Designing a Minibinder Against an AsnC/Lrp Ligand Binding Domain

A lone tryptophan lies on the target's β-sheet, sharing that face with several phenylalanines, some polar and charged side chains, and an adjoining loop. The target is a transcription regulator AsnC/Lrp ligand binding domain-containing protein from Thermoprotei, and its partner is a helical minibinder of 74 residues.

Target sequence: MSKAGVKGYVKTNVFFTTYDEALAEEILKLIESKYKVLEKHRSRVTNDFYFVSIEGNAEDLEELLKGKVSWFKVDVLVFR

Starting design: MSEELLKQLYKALKEASGASDEEAMKIIREVAEEVKDEDSKSEIIAKFWIKFDEKLPDSPDGRLLEVLKFFLRN

In silico complex, binder last:
């Protein structure tokens, strides 16, 4: 049952949109410097939509994204 | 996740992306297998979106984003 040693495993899914590619890259670099990124994806068909999956609880990113991007969603997932 | 959520997501993403029924069904089958035990809505939506985005780079702008925002509502 505990295959990956997962008990209280936590990840954070982050979505955000911005027209500003330089800002988006700055945000991604900051995230990567502070957290372990599990997956990231930048869309070219959805008007600069970004997804980042992060190991652990990264709810602090709400403060980082607030006021910087037009829309974002931070979703903390807890697996038991 | 309910079969109804998957059906709604399938229809919305197919229409927003411009995918044919055949392309969309292939994507849905691949993602449904990956998420069959997944409880997280944001995980499911992310996996569907990435598959559509990878397969359909010429999708109309804006519509797919609005679908994603709708399903990701806080």
């Amino acid at each position: 049952m505990s295959k990956a040693g997962v008990k209280g495993y936590v990840k954070t899914n982050v979505f955000f949109t911005t027209y500003d590619e330089a800002l988006a890259e700055e945000i991604l670099k900051l995230i990567e410097s502070k957290y372990k990124v599990l997956e990231k994806h930048r869309s070219r068909v959805t008007n600069d939509f970004y997804f980042v999956s992060i190991e652990g609880n990264a709810e602090d990113l709400e403060e980082l994204l607030k006021g910087k991007v037009s829309w974002f969603k931070v979703d903390v997932l807890v697996f038991r | 996740m309910s079969e109804e959520l998957l059906k709604q997501l399938y229809k919305a993403l197919k229409e927003a992306s411009g995918a044919s029924d055949e392309e969309a069904m292939k994507i849905i089958r691949e993602v449904a297998e990956e998420v069959k035990d997944e409880d997280s809505k944001s995980e499911i939506i992310a996996k569907f979106w990435i598959k559509f985005d990878e397969k359909l780079p010429d999708s109309p702008d804006g519509r797919l984003l609005e679908v994603l925002k709708f399903f990701l509502r806080n």

All structures here, and all effects on binding, come from computation rather than measurement. Each candidate changes a few binder residues in the best design so far, and only changes described as kept carry forward.

1. The first candidate makes W49->H, L65->I and R73->N. W49 rests against target H41, S43, F49 and F51, L65 against target T17 and F49, and R73 grazes target K73. Relative to the start, the changes strengthen the predicted association and are kept. H49 gives up target F51 and I65 gives up target T17, but N73 lies against target W71 and hydrogen-bonds to it, which may outweigh those losses.

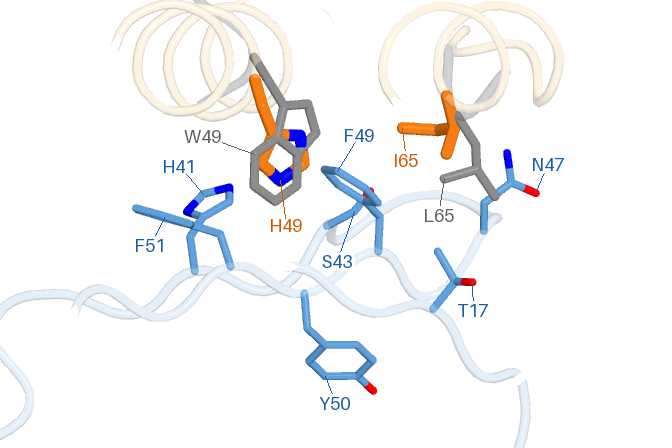
W49->H and L65->I near target T17, H41 and F49, with old side chains gray, new ones orange and target residues blue. The close-ups each come from a single predicted structure, whose polar contacts are dashed; some don't hold up in repeat predictions, and the text doesn't count them.

2. E43->Q alters a residue that forms a salt bridge with target K11 and a hydrogen bond with target N13, while K69->F alters one touching target T17 and W71. Computed against the best design so far, the outcome is strongly negative for binding. No reliable binding geometry emerges, so the lost charge pairing is only a possible cause.

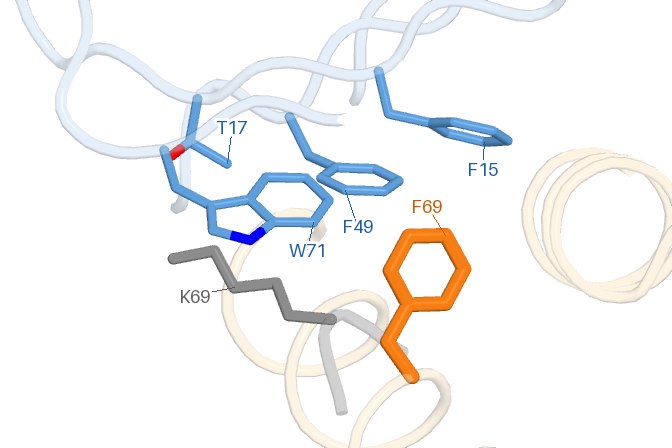
K69->F, overlaid on the earlier pose, near target T17 and W71.

3. K11->E, K26->N and K47->R replace three binder lysines, none in steady contact with the target. This candidate outperforms the best design so far in predicted binding and is kept. Only R47 gains a contact, a salt bridge to target E39. Arginine's long reach and broad guanidinium group probably suit that carboxylate.

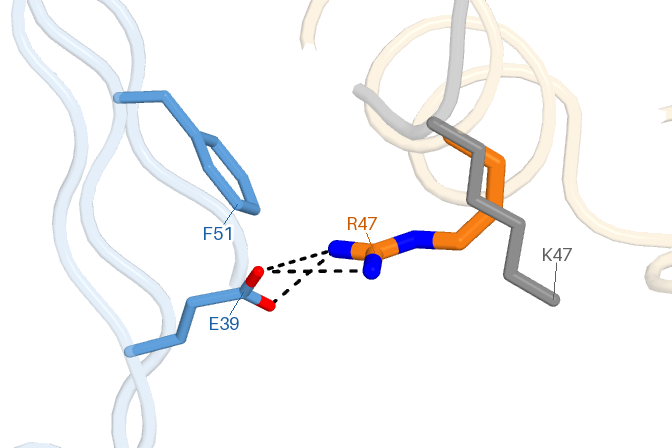
K47->R beside target E39 and F51.

4. A46->M and I50->T alter neighbors on helix 3, where A46 sits on target F15 and F51, and I50 on target H41 and F51. The prediction is a much worse binder. M46 also reaches target N13 and S53, whereas T50 only brushes target F51. Methionine may crowd a close fit while threonine withdraws hydrophobic surface.

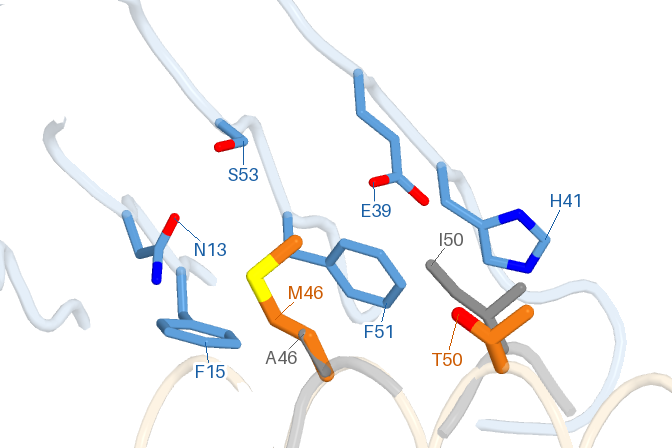
A46->M and I50->T over target F15, H41 and F51.

5. S40->W changes a loop residue touching target L77, and E43->Y changes the partner of target K11 and N13. The modelled association weakens greatly, and the binder cannot be placed with confidence. Two large rings may fit poorly here, and neither supplies a negative charge.

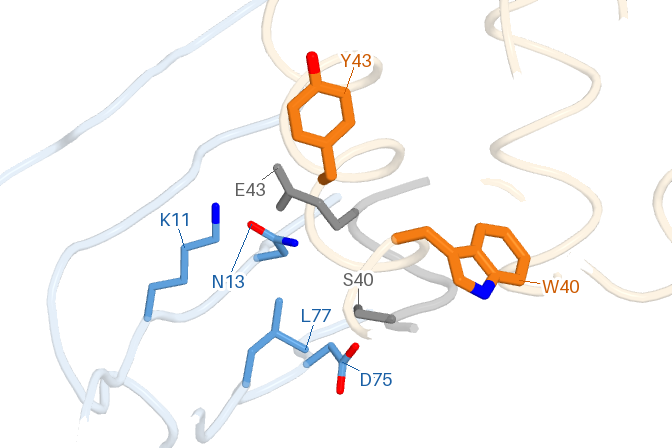
S40->W and E43->Y, overlaid on the earlier pose, near target K11, N13 and L77.

6. A46->Y replaces the alanine on target F15 and F51, and D53->Y replaces an aspartate hydrogen-bonded to target H41 and the backbone of target R44. The computed effect on binding is strongly negative. Y46 leaves target F15 and bonds to target E39, Y53 bonds to target S43, and binder R47 ends up near the like-charged target K11. The added bulk seems to shift the helix.

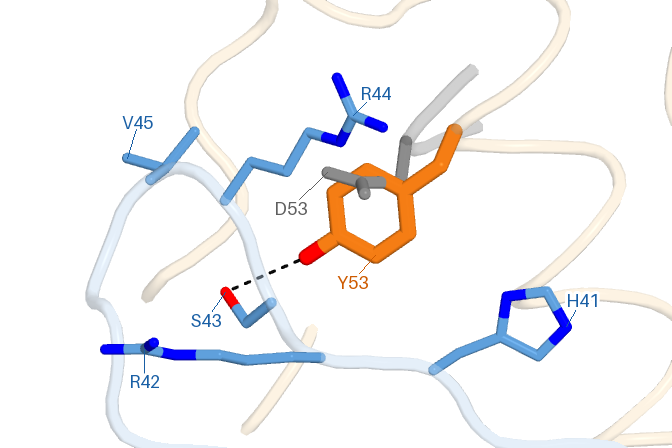
D53->Y beside target H41, S43 and R44.

7. Next come E54->M and L72->S. E54 grazes target R44, while L72 touches target F15 and W71 and bonds through its backbone to target K73. Predicted binding falls far below that of the best design so far. M54 has no steady partner and S72 retains only target W71, suggesting that this aromatic patch needs leucine's nonpolar bulk.

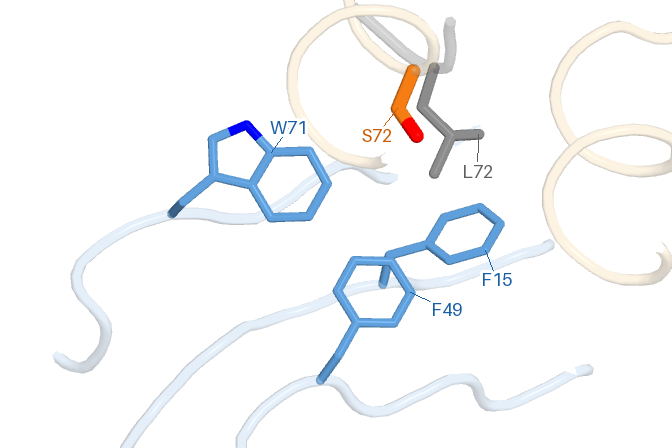
L72->S near target F15 and W71.

8. E43->R and I50->K place positive charges where the binder meets target K11 and N13, and target H41 and F51, respectively. The expected result is a much worse binder, with no dependable pose. Arginine plausibly repels target K11, and lysine may be costly to bury against a phenylalanine.

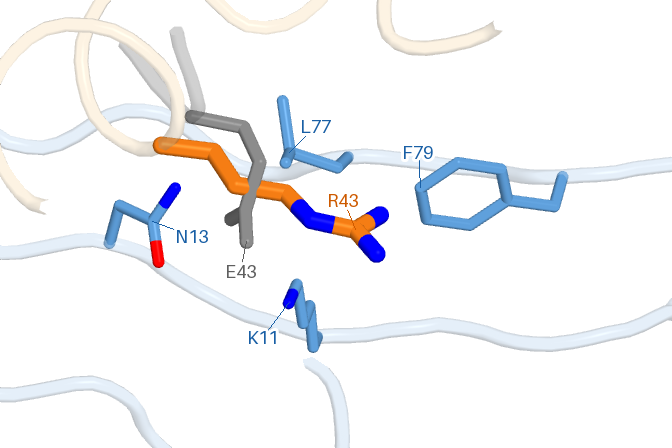
E43->R, overlaid on the earlier pose, near target K11 and N13.

9. This candidate combines A46->L, D53->I and K69->R. A46 contacts target F15 and F51, D53 target H41 and R44, and K69 target F49 and W71. The predicted association weakens sharply, leaving the new contacts uncertain. Crowding by leucine and the loss of aspartate's hydrogen bonds are both reasonable suspects.

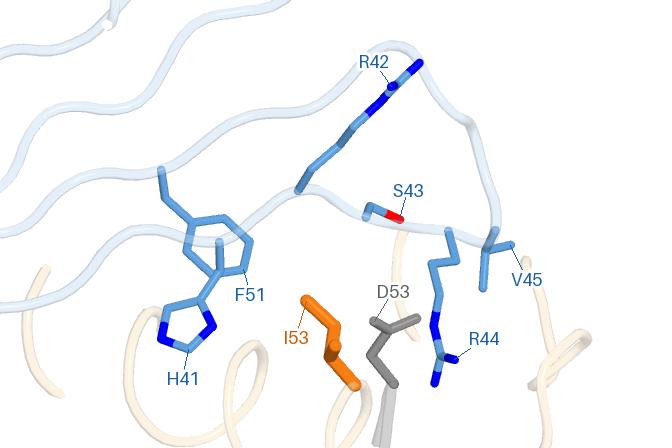
D53->I near target H41 and R44.

10. E38->Y and G62->Y replace residues that skim target F79 and target V45 and T46, respectively, and N73->Q lengthens the amide bonded to target W71. The computed outcome is negative for binding. Neither tyrosine finds a steady partner, Q73 touches the tryptophan without bonding, and binder L72 loses its backbone bond to target K73. The extra methylene may misplace the amide.

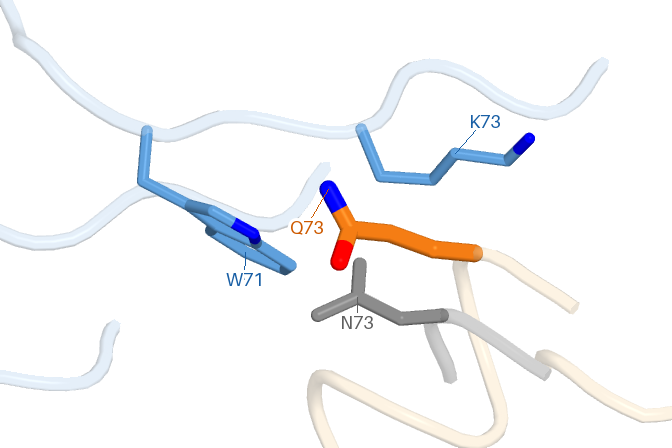
N73->Q beside target W71 and K73.

11. E43->Q, A46->V and H49->F run along helix 3. E43 pairs with target K11 and N13, A46 touches target F15 and F51, and H49 touches target H41, S43 and F49. The candidate greatly underperforms the best design so far in modelled binding. Q43 hydrogen-bonds to both partners but forms no salt bridge, V46 retains alanine's contacts, and the new phenylalanine touches only target F49. Lost charge and added bulk may both contribute.

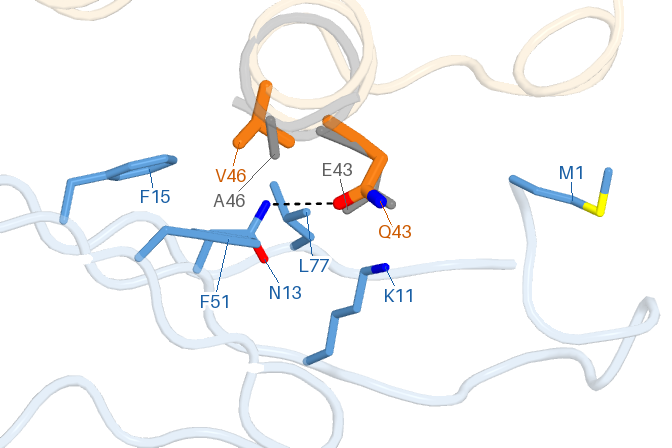
E43->Q and A46->V near target K11, N13, F15 and F51.

12. M1->S alters a terminus with no steady target contact, and P60->G a loop residue that brushes target V45. The prediction is a better binder, and both are kept. Neither position gains a contact, but binder F52 and I65 now meet target V45, and H49 hydrogen-bonds to target S43. A more flexible loop may let the flanking helices settle.

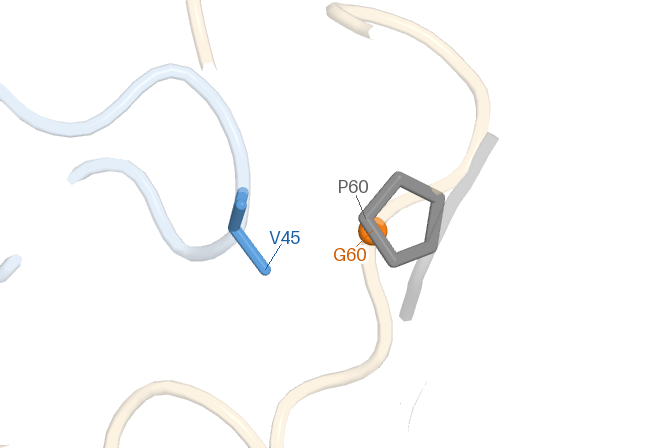
P60->G beside target V45.

13. S42->N replaces a serine that hydrogen-bonds to target N13 and D75 and touches target F15, while K69->I replaces a lysine lying on target W71. The computed association becomes far weaker, and no convincing complex forms. Asparagine may be too large for the serine's niche, although the branched isoleucine could also be responsible.

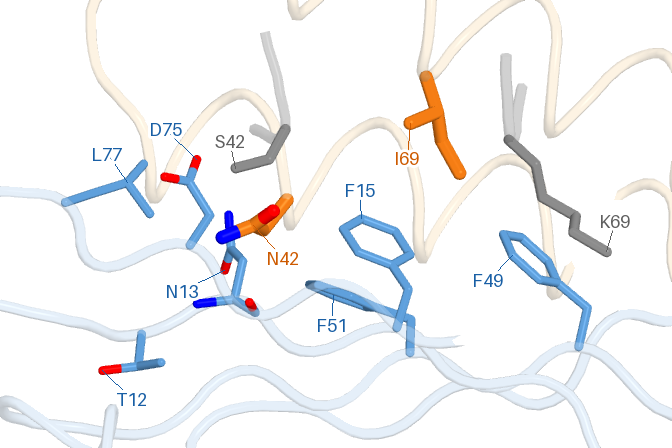
S42->N and K69->I, overlaid on the earlier pose, with target N13, F15 and D75.

14. S40->K and A46->S change two small residues, the first touching target L77 and the second target F15 and F51. The calculated outcome is strongly negative for binding, and the pose is unresolved. Lysine may bring like charge near target K11, and a hydroxyl may suit the phenylalanines poorly.

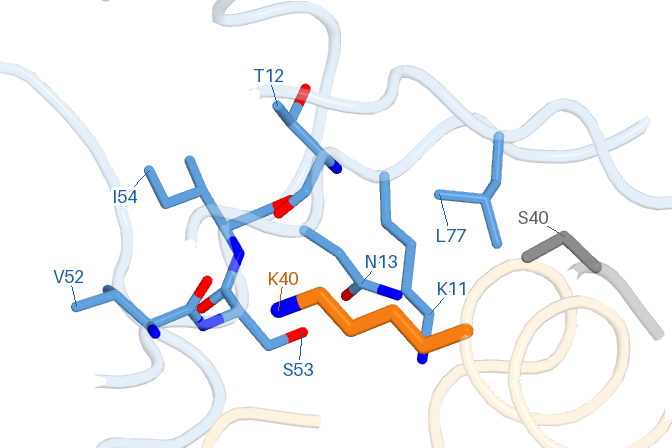
S40->K, overlaid on the earlier pose, near target K11 and L77.

15. Here the changes are S42->T, H49->F and I65->G. S42 bonds to target N13 and D75, H49 bonds to target S43, and I65 covers target V45, T46 and F49. Predicted binding trails the best design so far. T42 preserves serine's contacts, the phenylalanine trades a hydrogen bond for wider packing, and G65 scarcely reaches the target. The latter two changes are the likelier causes, especially as glycine tends to destabilize helices.

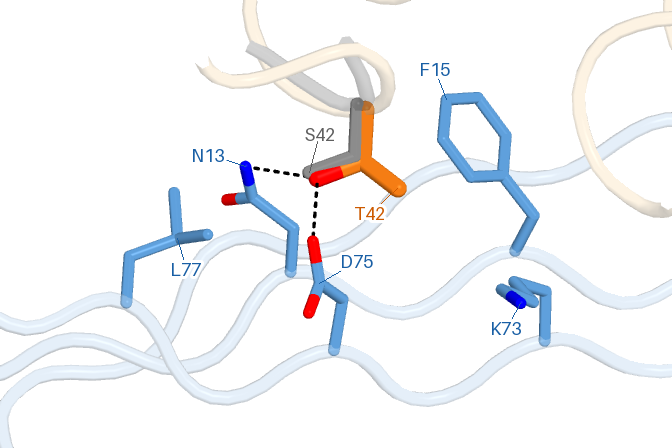
S42->T beside target N13, F15 and D75.

16. I50->Q replaces the isoleucine on target H41 and F51, while G60->F and D61->F replace loop residues that graze target V45. The modelled result is a worse binder. Q50 bonds to target E39 but leaves target F51, and F60 has no steady partner. F61 meets target R44 and V45, but binder F52 and I65 lose that valine. The new contacts apparently fail to repay the lost packing.

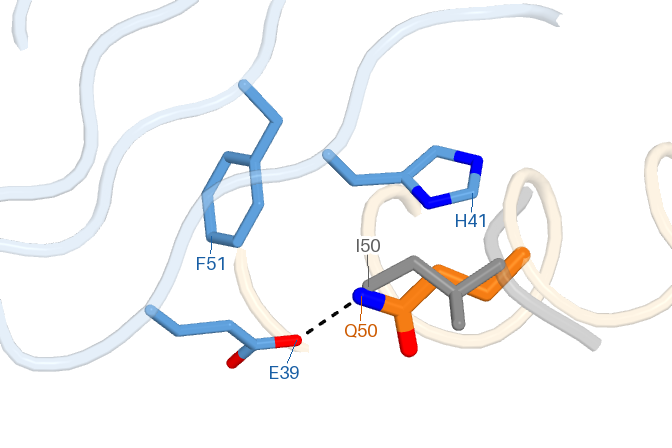
I50->Q near target E39, H41 and F51.

17. E38->T and S59->R alter two loop residues that lack steady target contacts. The predicted association strengthens, and both are kept. T38 merely brushes target F79 and R59 finds no lasting partner, so the contacts do not explain the gain.

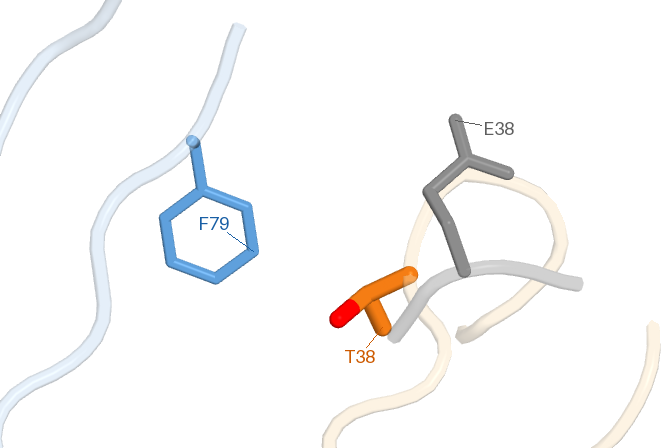
E38->T beside target F79.

18. R47->K changes the salt-bridge partner of target E39, and K69->V changes a lysine spanning target T17, F49 and W71. Computed against the best design so far, the effect on binding is strongly negative. K47 loses the bridge despite its charge, and V69 retains only target W71. Reach appears to matter at both positions.

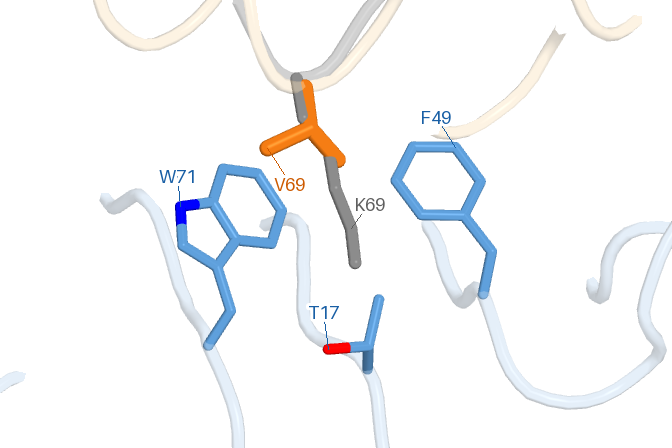
K69->V near target T17, F49 and W71.

19. R47->M, D61->P and N73->D replace residues that respectively pair with target E39, skim target V45 and bond to target W71. The candidate underperforms the best design so far in predicted binding. D73 preserves the bond and P61 meets target V45 and T46, but M47 has no steady contact. The missing salt bridge is a likely cause, along with lost contacts at binder H49, I50 and I65.

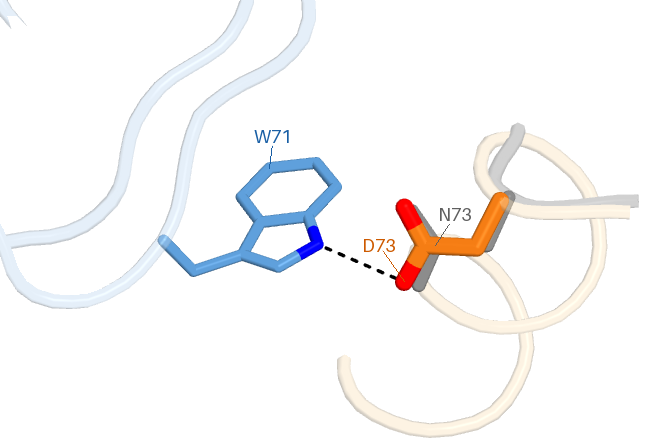
N73->D beside target W71.

The best design overall is candidate 17, which has a confidently modelled interface and is predicted to bind far better than the start. It carries M1->S, K11->E, K26->N, E38->T, K47->R, W49->H, S59->R, P60->G, L65->I and R73->N.

Final design: SSEELLKQLYEALKEASGASDEEAMNIIREVAEEVKDTDSKSEIIARFHIKFDEKLPDRGDGRLIEVLKFFLNN

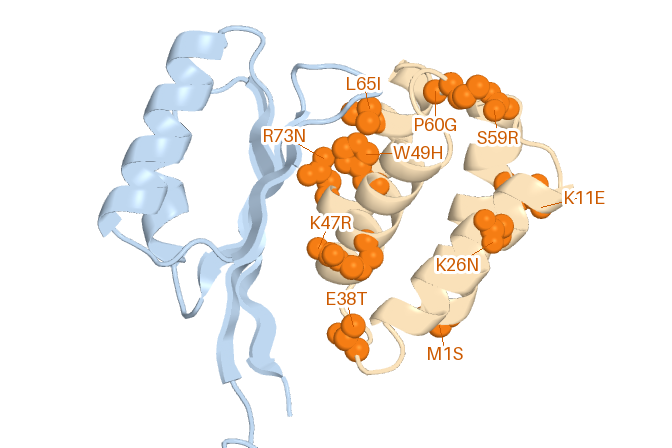
The final complex, with the target pale blue, the binder pale orange and side chains that differ from the start as orange spheres.

Because every candidate combines changes, preferences at single positions remain inferences. On helix 3, the predictions favor a compact nonpolar center, with alanine at 46 and isoleucine at 50 covering target F15 and F51. Around it they favor matched polar groups: serine at 42 for target N13 and D75, glutamate at 43 for target K11, arginine at 47 for target E39, histidine at 49 for target S43, and aspartate at 53 for target H41 and R44.

On helix 4, they favor isoleucine at 65 against target V45 and F49, with a long lysine at 69, a hydrophobic leucine at 72 and a short hydrogen-bonding side chain at 73 gathered around target W71. They disfavor large residues at 40, bulk or polarity at 46, polar replacements at 50 and 72, and the loss of the salt bridge at either 43 or 47.